# Interface mutations in a minibinder directed at a fungal TUDOR domain protein

The target is the hypervirulence associated protein TUDOR domain-containing protein from Dikarya, possibly a single domain of it: MPEDVKSKGGATIEKGDTVRAPYRGGKHEGQVEQIVTDEKQARNLDAKGASHAPAVVFHDQNNKKVAHKPETVTDVDKE

The starting design is an 80-residue helical minibinder: SELEEEAEHLAEDLFDAVVAGDEKELKKLRKDIRKILKKEGGEEALLNAVRRVHERKGYSESAFRFIINLIREISKLVHQ

Computed backbone of the complex, before any changes:
């Protein structure tokens, strides 16, 4: 698909995939809820870390809604 | 960049902790501030992230100034 987003390891990230991003010596990990490719939408996301497109949005292990850039994310289901 | 993303998340956590008056979390966050400030470009990345989060989320000026001053105080200690 022309707007596919790639993980750190090169996997195509899809909704429902379990993803992981490092943070504060630990991680944010959860299932992808949304992939945002529109810059205005990304800047308006109600999620921690939201600033730019593309953004991978999920609720982490503490039920916090977070956004990470695809290239910082490991797709646990595909890697 | 990965540094900018880390800084953005840390800035969000700093504001949340200040607004909640969570002194225990603020104590933990000081350690994370030190870690990022030791990285090349870390201070600039963190200060910029705090400014962006403040502008975007509309946190109070007092919370903003407190966080900026905290970062600068820790920076002096890291770079002495």
């Amino acid at each position: 698909m022309p707007e596919d987003v790639k993980s750190k390891g090169g996997a195509t990230i899809e909704k429902g995939d379990t993803v992981r991003a490092p943070y504060r010596g630990g991680k944010h990990e959860g299932q992808v809820e949304q992939i945002v490719t529109d810059e205005k939408q990304a800047r308006n996301l109600d999620a921690k870390g939201a600033s730019h497109a593309p953004a991978v949005v999920f609720h982490d292990q503490n039920n916090k809604k977070v956004a990470h850039k695809p290239e910082t994310v490991t797709d646990v289901d595909k890697e | 960049s990965e540094l900018e993303e880390e800084a953005e998340h840390l800035a969000e956590d700093l504001f949340d902790a200040v607004v909640a008056g969570d002194e225990k979390e603020l104590k933990k966050l000081r350690k994370d501030i030190r870690k990022i400030l030791k990285k090349e470009g870390g201070e600039e990345a963190l200060l910029n992230a705090v400014r962006r989060v403040h502008e975007r989320k509309g946190y109070s000026e007092s919370a903003f100034r407190f966080i900026i001053n905290l970062i600068r105080e820790i920076s002096k200690l890291v770079h002495q």

The site on the target comprises strand residues His28, Lys64 and Val66 to His68, loop residues Lys8, Tyr23, Arg24, Ala47 to His52 and Lys69, and helical residues Ala42, Arg43, Glu71 and Thr72. All structures and outcomes here come from a structure prediction model, and real binding may differ.

Every mutation is made in the binder. Each mutant is compared with the parent sequence, meaning the best design up to that point.

## 1. Positions 5 and 16

Asparagine in place of Glu5, together with tyrosine in place of Asp16, gives a predicted loss. Both positions lie in helix 1. Neither the starting design nor the mutant can be placed reliably on the target, so contacts offer no explanation. The starting design remains the parent sequence.

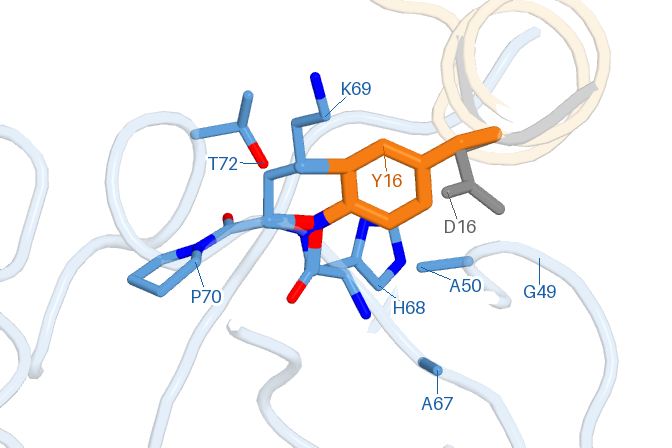
Tyrosine in place of Asp16 near target Gly49, His68 and Lys69, with the old binder laid onto the new pose (old side chain gray, new side chain orange, target residues blue). Dashes in these pictures mark polar contacts in a single prediction; the text follows the consensus of the predictions, so the two can differ.

## 2. Position 6

Tyrosine in place of Glu6 brings a predicted gain and is carried forward. The binder now takes up a defined position, with Tyr6 of helix 1 resting against target Tyr23. An aromatic ring probably makes a better partner for that tyrosine than a flexible, charged glutamate does.

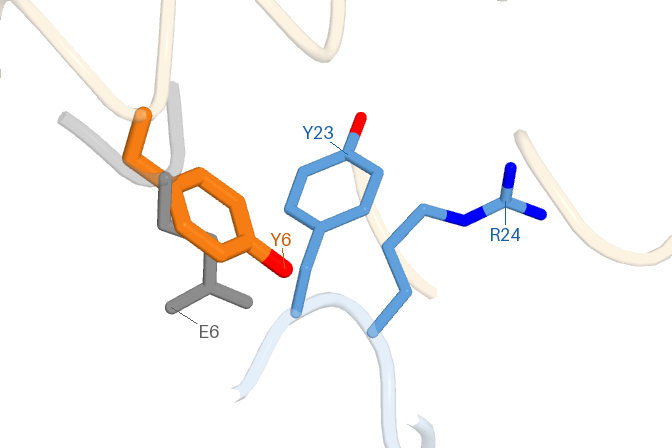
Tyrosine in place of Glu6, beside target Tyr23 and Arg24.

## 3. Position 9

With glutamine in place of His9, the predicted loss is large. In the parent sequence, this helix 1 histidine nestles among target Tyr23, His28, Lys48, Gly49, Val66 and His68, and hydrogen bonds to His68 and the Ala67 backbone. The mutant has no dependable placement. Glutamine can also form hydrogen bonds, but presumably lacks the shape to present them in this recess.

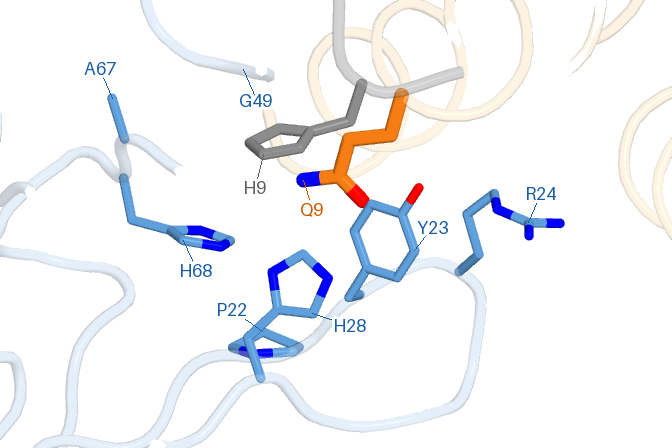
Glutamine in place of His9, among target Tyr23, His28, Ala67 and His68.

## 4. Position 9

Glutamate in place of His9 also produces a large predicted loss, and His9 stays. The well-defined complex around the histidine gives way to an uncertain one. A carboxylate is costly to bury and cannot donate a hydrogen bond, which may compound the absence of the ring.

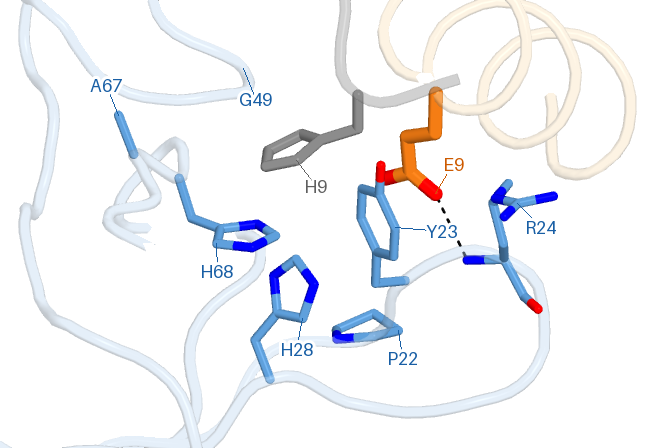
Glutamate in place of His9, with target Tyr23, His28, Ala67 and His68.

## 5. Positions 10 and 57

This mutant carries tryptophan in place of Leu10 and histidine in place of Lys57, and shows a large predicted loss. In the parent sequence, Leu10 of helix 1 hydrogen bonds through its backbone to target Tyr23, while Lys57 of helix 3 only grazes target Asp46. The mutant cannot be positioned with confidence, and the effects of the mutations cannot be separated here. Neither is kept.

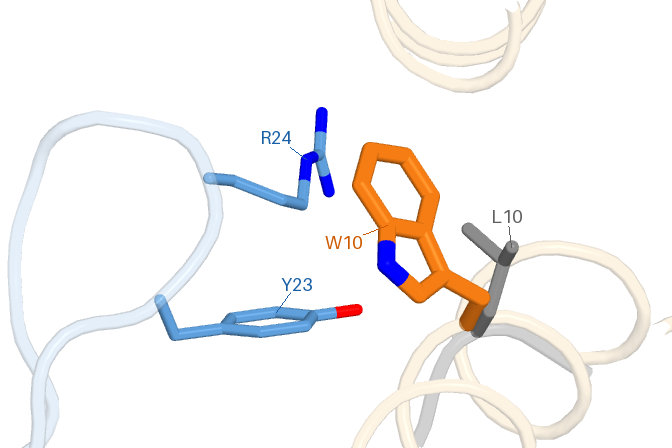
Tryptophan in place of Leu10, near target Tyr23 and Arg24.

## 6. Position 2

Aspartate in place of Glu2 leaves the prediction essentially unchanged. Glu2, at the start of helix 1, lies against target Thr72, whereas the shorter aspartate forms a salt bridge with target Lys69. These arrangements appear to be of similar value, and the parent sequence retains Glu2.

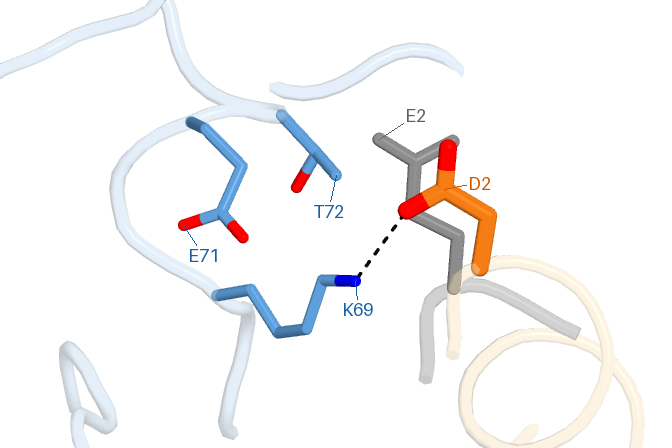
Aspartate in place of Glu2, near target Lys69, Glu71 and Thr72.

## 7. Positions 16 and 29

Combining tryptophan in place of Asp16 with lysine in place of Leu29 leads to a large predicted loss. In the parent sequence, Asp16 forms a salt bridge with target Lys48, and Leu29 of helix 2 leans on target Arg24. The mutant finds no reliable orientation and is dropped. Lysine may repel the arginine, or tryptophan may be too bulky, but neither cause is isolated.

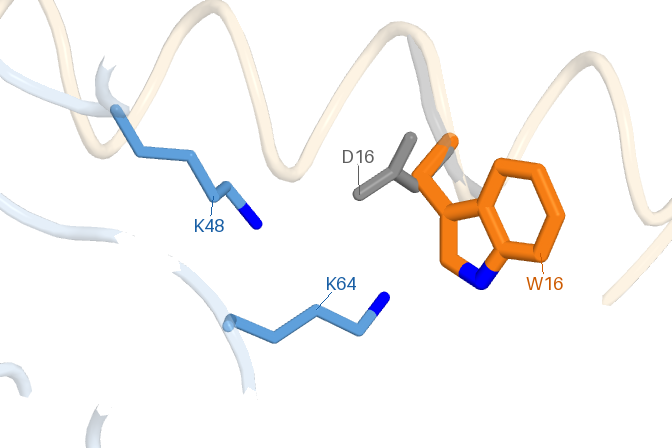
Tryptophan in place of Asp16 near target Lys48 and Lys64, with the mutant laid onto the earlier design's pose.

## 8. Position 5

Aspartate in place of Glu5 yields a large predicted gain and enters the parent sequence. Glu5 lies against target His68 and Lys69, hydrogen bonding to the former and to the backbone of the latter. Aspartate preserves these interactions and adds close contact and a hydrogen bond with target Thr72.

Elsewhere in the binder, Glu2 gains a salt bridge with target Lys8, Tyr6 a hydrogen bond to the backbone of target Arg24, and Glu8 a contact with target Ser51. The charge is unchanged, which suggests that the shorter side chain lets helix 1 seat more closely.

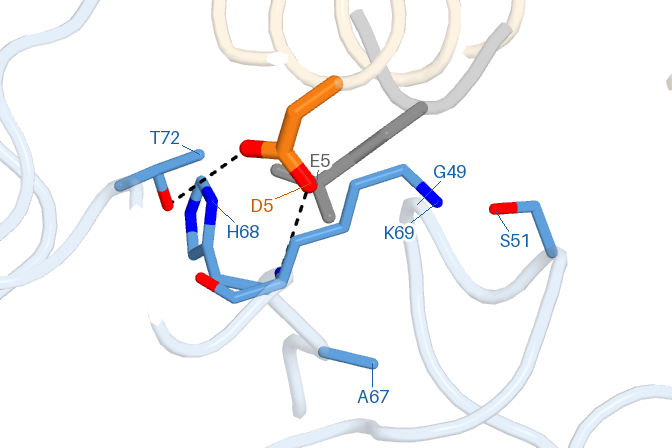
Aspartate in place of Glu5, beside target His68, Lys69 and Thr72.

## 9. Positions 8 and 16

Serine in place of Glu8 and methionine in place of Asp16 together give a predicted gain, and both are carried forward. Ser8 keeps the contact with target Gly49 but no longer reaches target Ser51. Met16 lies along target Lys48, replacing a salt bridge. In helix 3, binder Arg56 loses its hydrogen bonds to the backbones of target Arg43 and Ala50, and comes near the positive charge of Arg43.

Methionine may suit the aliphatic stem of the lysine, but the contacts do not clearly explain the gain, and neither mutation can be credited alone.

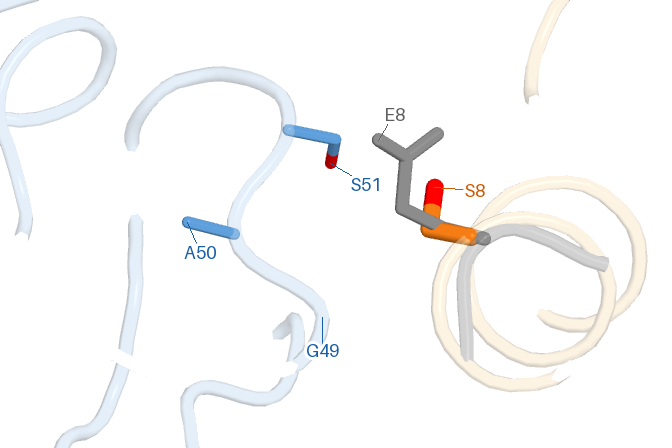
Serine in place of Glu8, beside target Gly49, Ala50 and Ser51.

## 10. Position 5

Tyrosine in place of Asp5 causes a large predicted loss. The aspartate hydrogen bonds to target His68, Thr72 and the Lys69 backbone, whereas the mutant has no trustworthy binding mode. A bulky ring probably cannot fit this compact polar site.

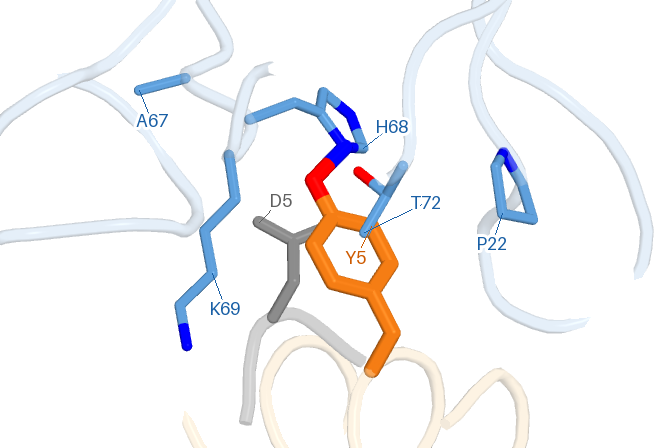
Tyrosine in place of Asp5, with target His68, Lys69 and Thr72.

## 11. Position 5

For histidine in place of Asp5, a large loss is again predicted, so Asp5 stays. Histidine still touches target His68 and Lys69, but its hydrogen bonds go to target Ser51 and the His52 backbone instead. Binder Ser1, Glu2 and Glu12 lose their polar links to target Glu71, Lys8 and Gly49, respectively, suggesting that helix 1 shifts. A new hydrogen bond from Ser8 to the backbone of target Ala50 and a salt bridge from Lys57 to target Asp46 evidently do not compensate.

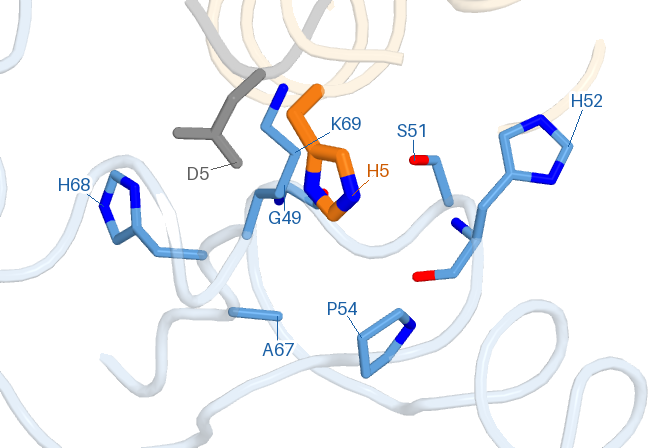
Histidine in place of Asp5, among target Ser51, His52, His68 and Lys69.

## 12. Position 56

Glutamine in place of Arg56 results in a predicted loss and is not kept. The arginine lies against target Arg43, despite their like charges, and hydrogen bonds to the backbone of target Ser51. Glutamine makes only glancing contact with Arg43. The reach of arginine seems to outweigh any repulsion.

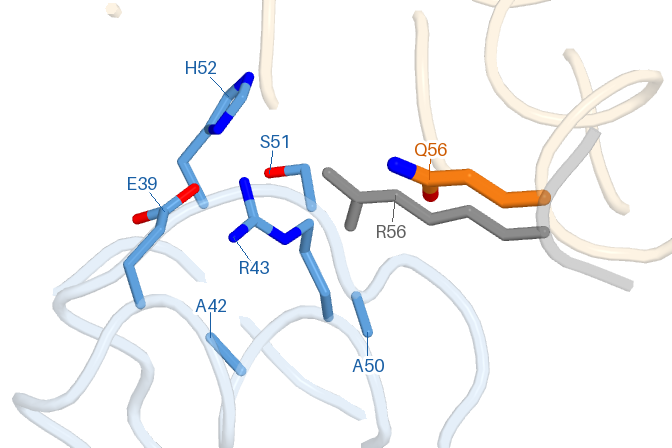
Glutamine in place of Arg56, near target Arg43, Ala50 and Ser51.

## 13. Position 25

With tryptophan in place of Glu25, the mutant suffers a large predicted loss. Glu25 of helix 2 forms a salt bridge with target Arg24, and the binder's placement becomes uncertain once it is replaced. That charge pair is probably important, although the added bulk may also contribute. Glu25 is retained.

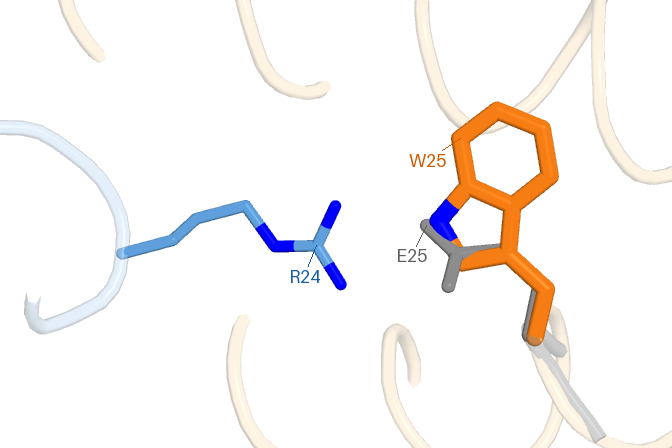
Tryptophan in place of Glu25 near target Arg24, with the mutant laid onto the earlier design's pose.

## 14. Position 12

Serine in place of Glu12 gives a large predicted loss and is discarded. From helix 1, Glu12 runs alongside target Lys48 and hydrogen bonds to the backbone of target Gly49. No convincing complex emerges for the mutant, plausibly because serine is too short to reach this loop.

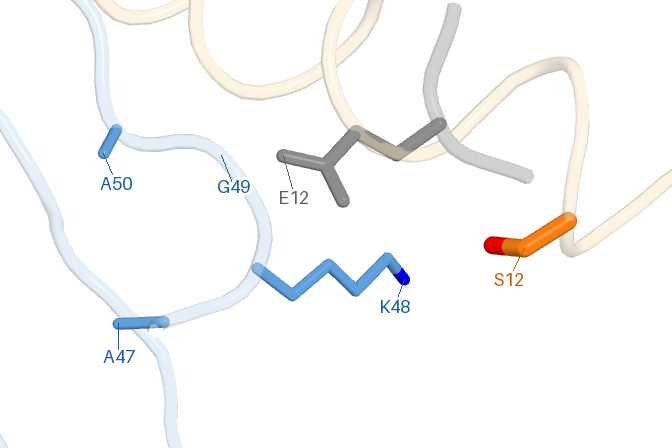
Serine in place of Glu12 near target Lys48 and Gly49, with the mutant laid onto the earlier design's pose.

## 15. Position 10

Tryptophan in place of Leu10, now on its own, registers a predicted loss. The backbone hydrogen bond to target Tyr23 persists, and the indole adds contact with target Tyr23 and Arg24. Binder Glu2 and Tyr6 also gain contacts, but His9 parts from target Val66 and Met16 from target Lys48. The large ring may therefore gain local contact at the expense of the fit along the helix. Leu10 stays.

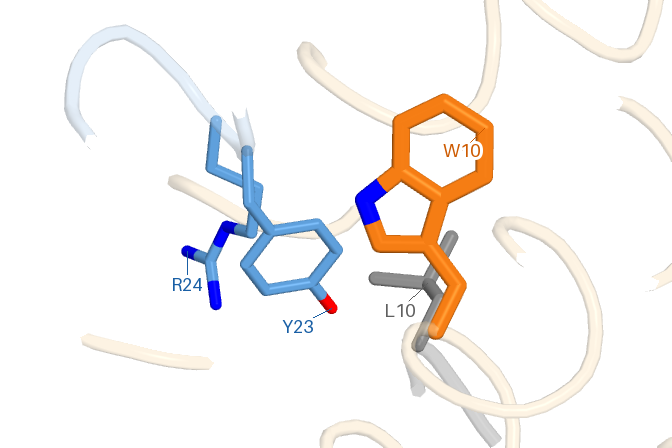
Tryptophan in place of Leu10, beside target Tyr23 and Arg24.

## 16. Positions 6 and 9

Glutamate in place of both Tyr6 and His9 incurs a large predicted loss. In the parent sequence both rings touch target Tyr23, and His9 also hydrogen bonds to the target strand at Ala67 and His68. The mutant cannot be placed reliably. This agrees with the earlier single mutants, in which glutamate is the less favored residue at each position.

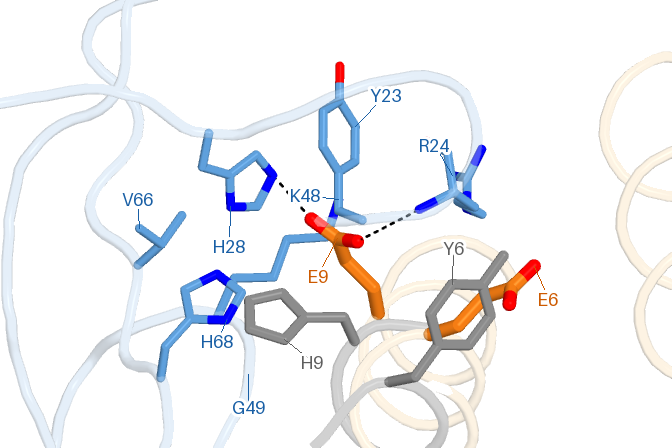
Glutamate in place of both His9 and Tyr6, with target Tyr23, Arg24, His28 and His68.

## 17. Position 5

Glutamine in place of Asp5 amounts to a large predicted loss. It still touches target His68 and Lys69 and hydrogen bonds to Thr72 and the Lys69 backbone, but the bond to His68 disappears. Binder Ser1 and Glu2 lose their polar links to target Glu71 and Lys8, and His9 leaves target His28, while helix 3 picks up new contacts. Extra length, missing charge or both may unseat helix 1. Asp5 is retained.

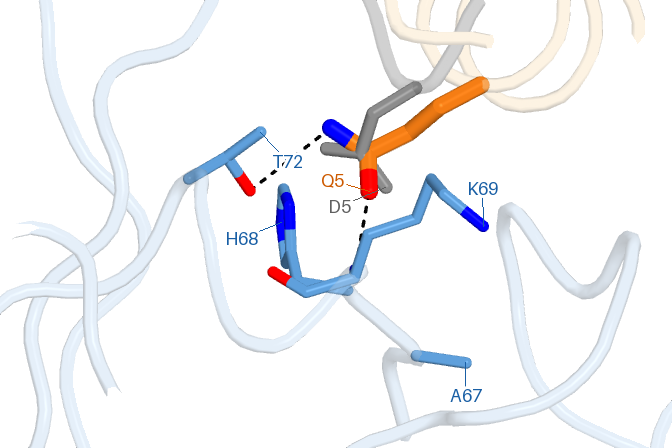
Glutamine in place of Asp5, beside target Ala67, His68, Lys69 and Thr72.

## 18. Positions 2 and 9

Pairing tyrosine in place of Glu2 with phenylalanine in place of His9 produces a large predicted loss. Tyr2 still touches target Thr72 but forfeits the salt bridge with target Lys8. Phe9 occupies the histidine's recess without its hydrogen bonds to target His68 and the Ala67 backbone. Binder Met16 and Arg52 also lose contact with target Lys48 and Ser51, respectively. The missing polar interactions are a likely cause, though each mutation's share is unknown. Neither is kept.

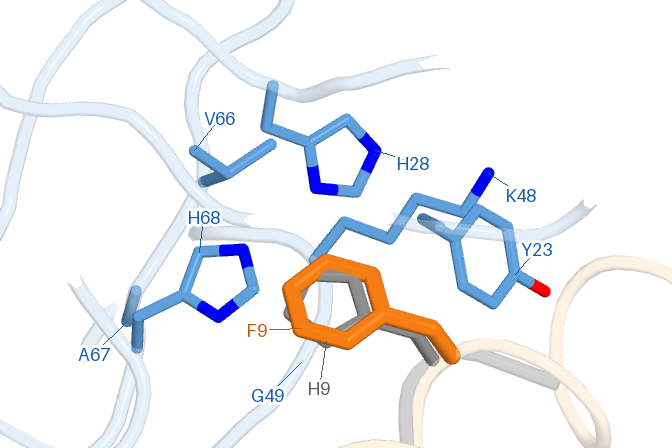
Phenylalanine in place of His9, among target Tyr23, His28, Val66, Ala67 and His68.

## The resulting design

The best design overall is mutant 9, which differs from the start by Asp5, Tyr6, Ser8 and Met16. It shows a large predicted gain over the starting design and a confidently modelled interface.

Its sequence is: SELEDYASHLAEDLFMAVVAGDEKELKKLRKDIRKILKKEGGEEALLNAVRRVHERKGYSESAFRFIINLIREISKLVHQ

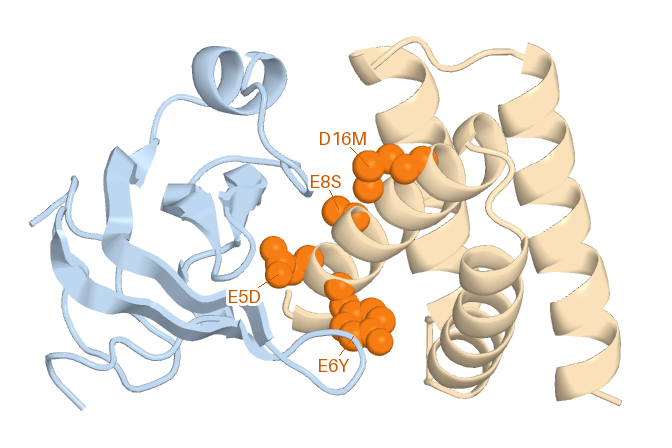
The whole final complex, with the target pale blue, the binder pale orange and the side chains that differ from the start as orange spheres.

## What the predictions favor against this target

Helix 1 carries most of the modelled interface. At position 5 the predictions favor aspartate, a short acid that hydrogen bonds to target His68, Thr72 and the Lys69 backbone. At position 9 they favor histidine, which combines a ring with hydrogen bonds to the target strand. Tyrosine suits position 6, against target Tyr23, and glutamate at position 12 has the length to reach target Lys48 and Gly49. Ser8 and Met16 are supported only as a pair, and position 2 accepts either acid in the background tested.

Around this core, acidic residues meet the target's basic loops. Binder Asp13, Glu25 and Asp32 form salt bridges with target Arg24, and Asp13 also pairs with target Lys48, although only Glu25 is tested by mutation. In helix 3, arginine is preferred to glutamine at position 56, even beside target Arg43.

The predictions argue against longer or aromatic residues at position 5, glutamine or glutamate at position 9, serine at position 12, and tryptophan at position 10 or 25. Added bulk appears best avoided where it disturbs the seating of helix 1, even when it creates new contacts.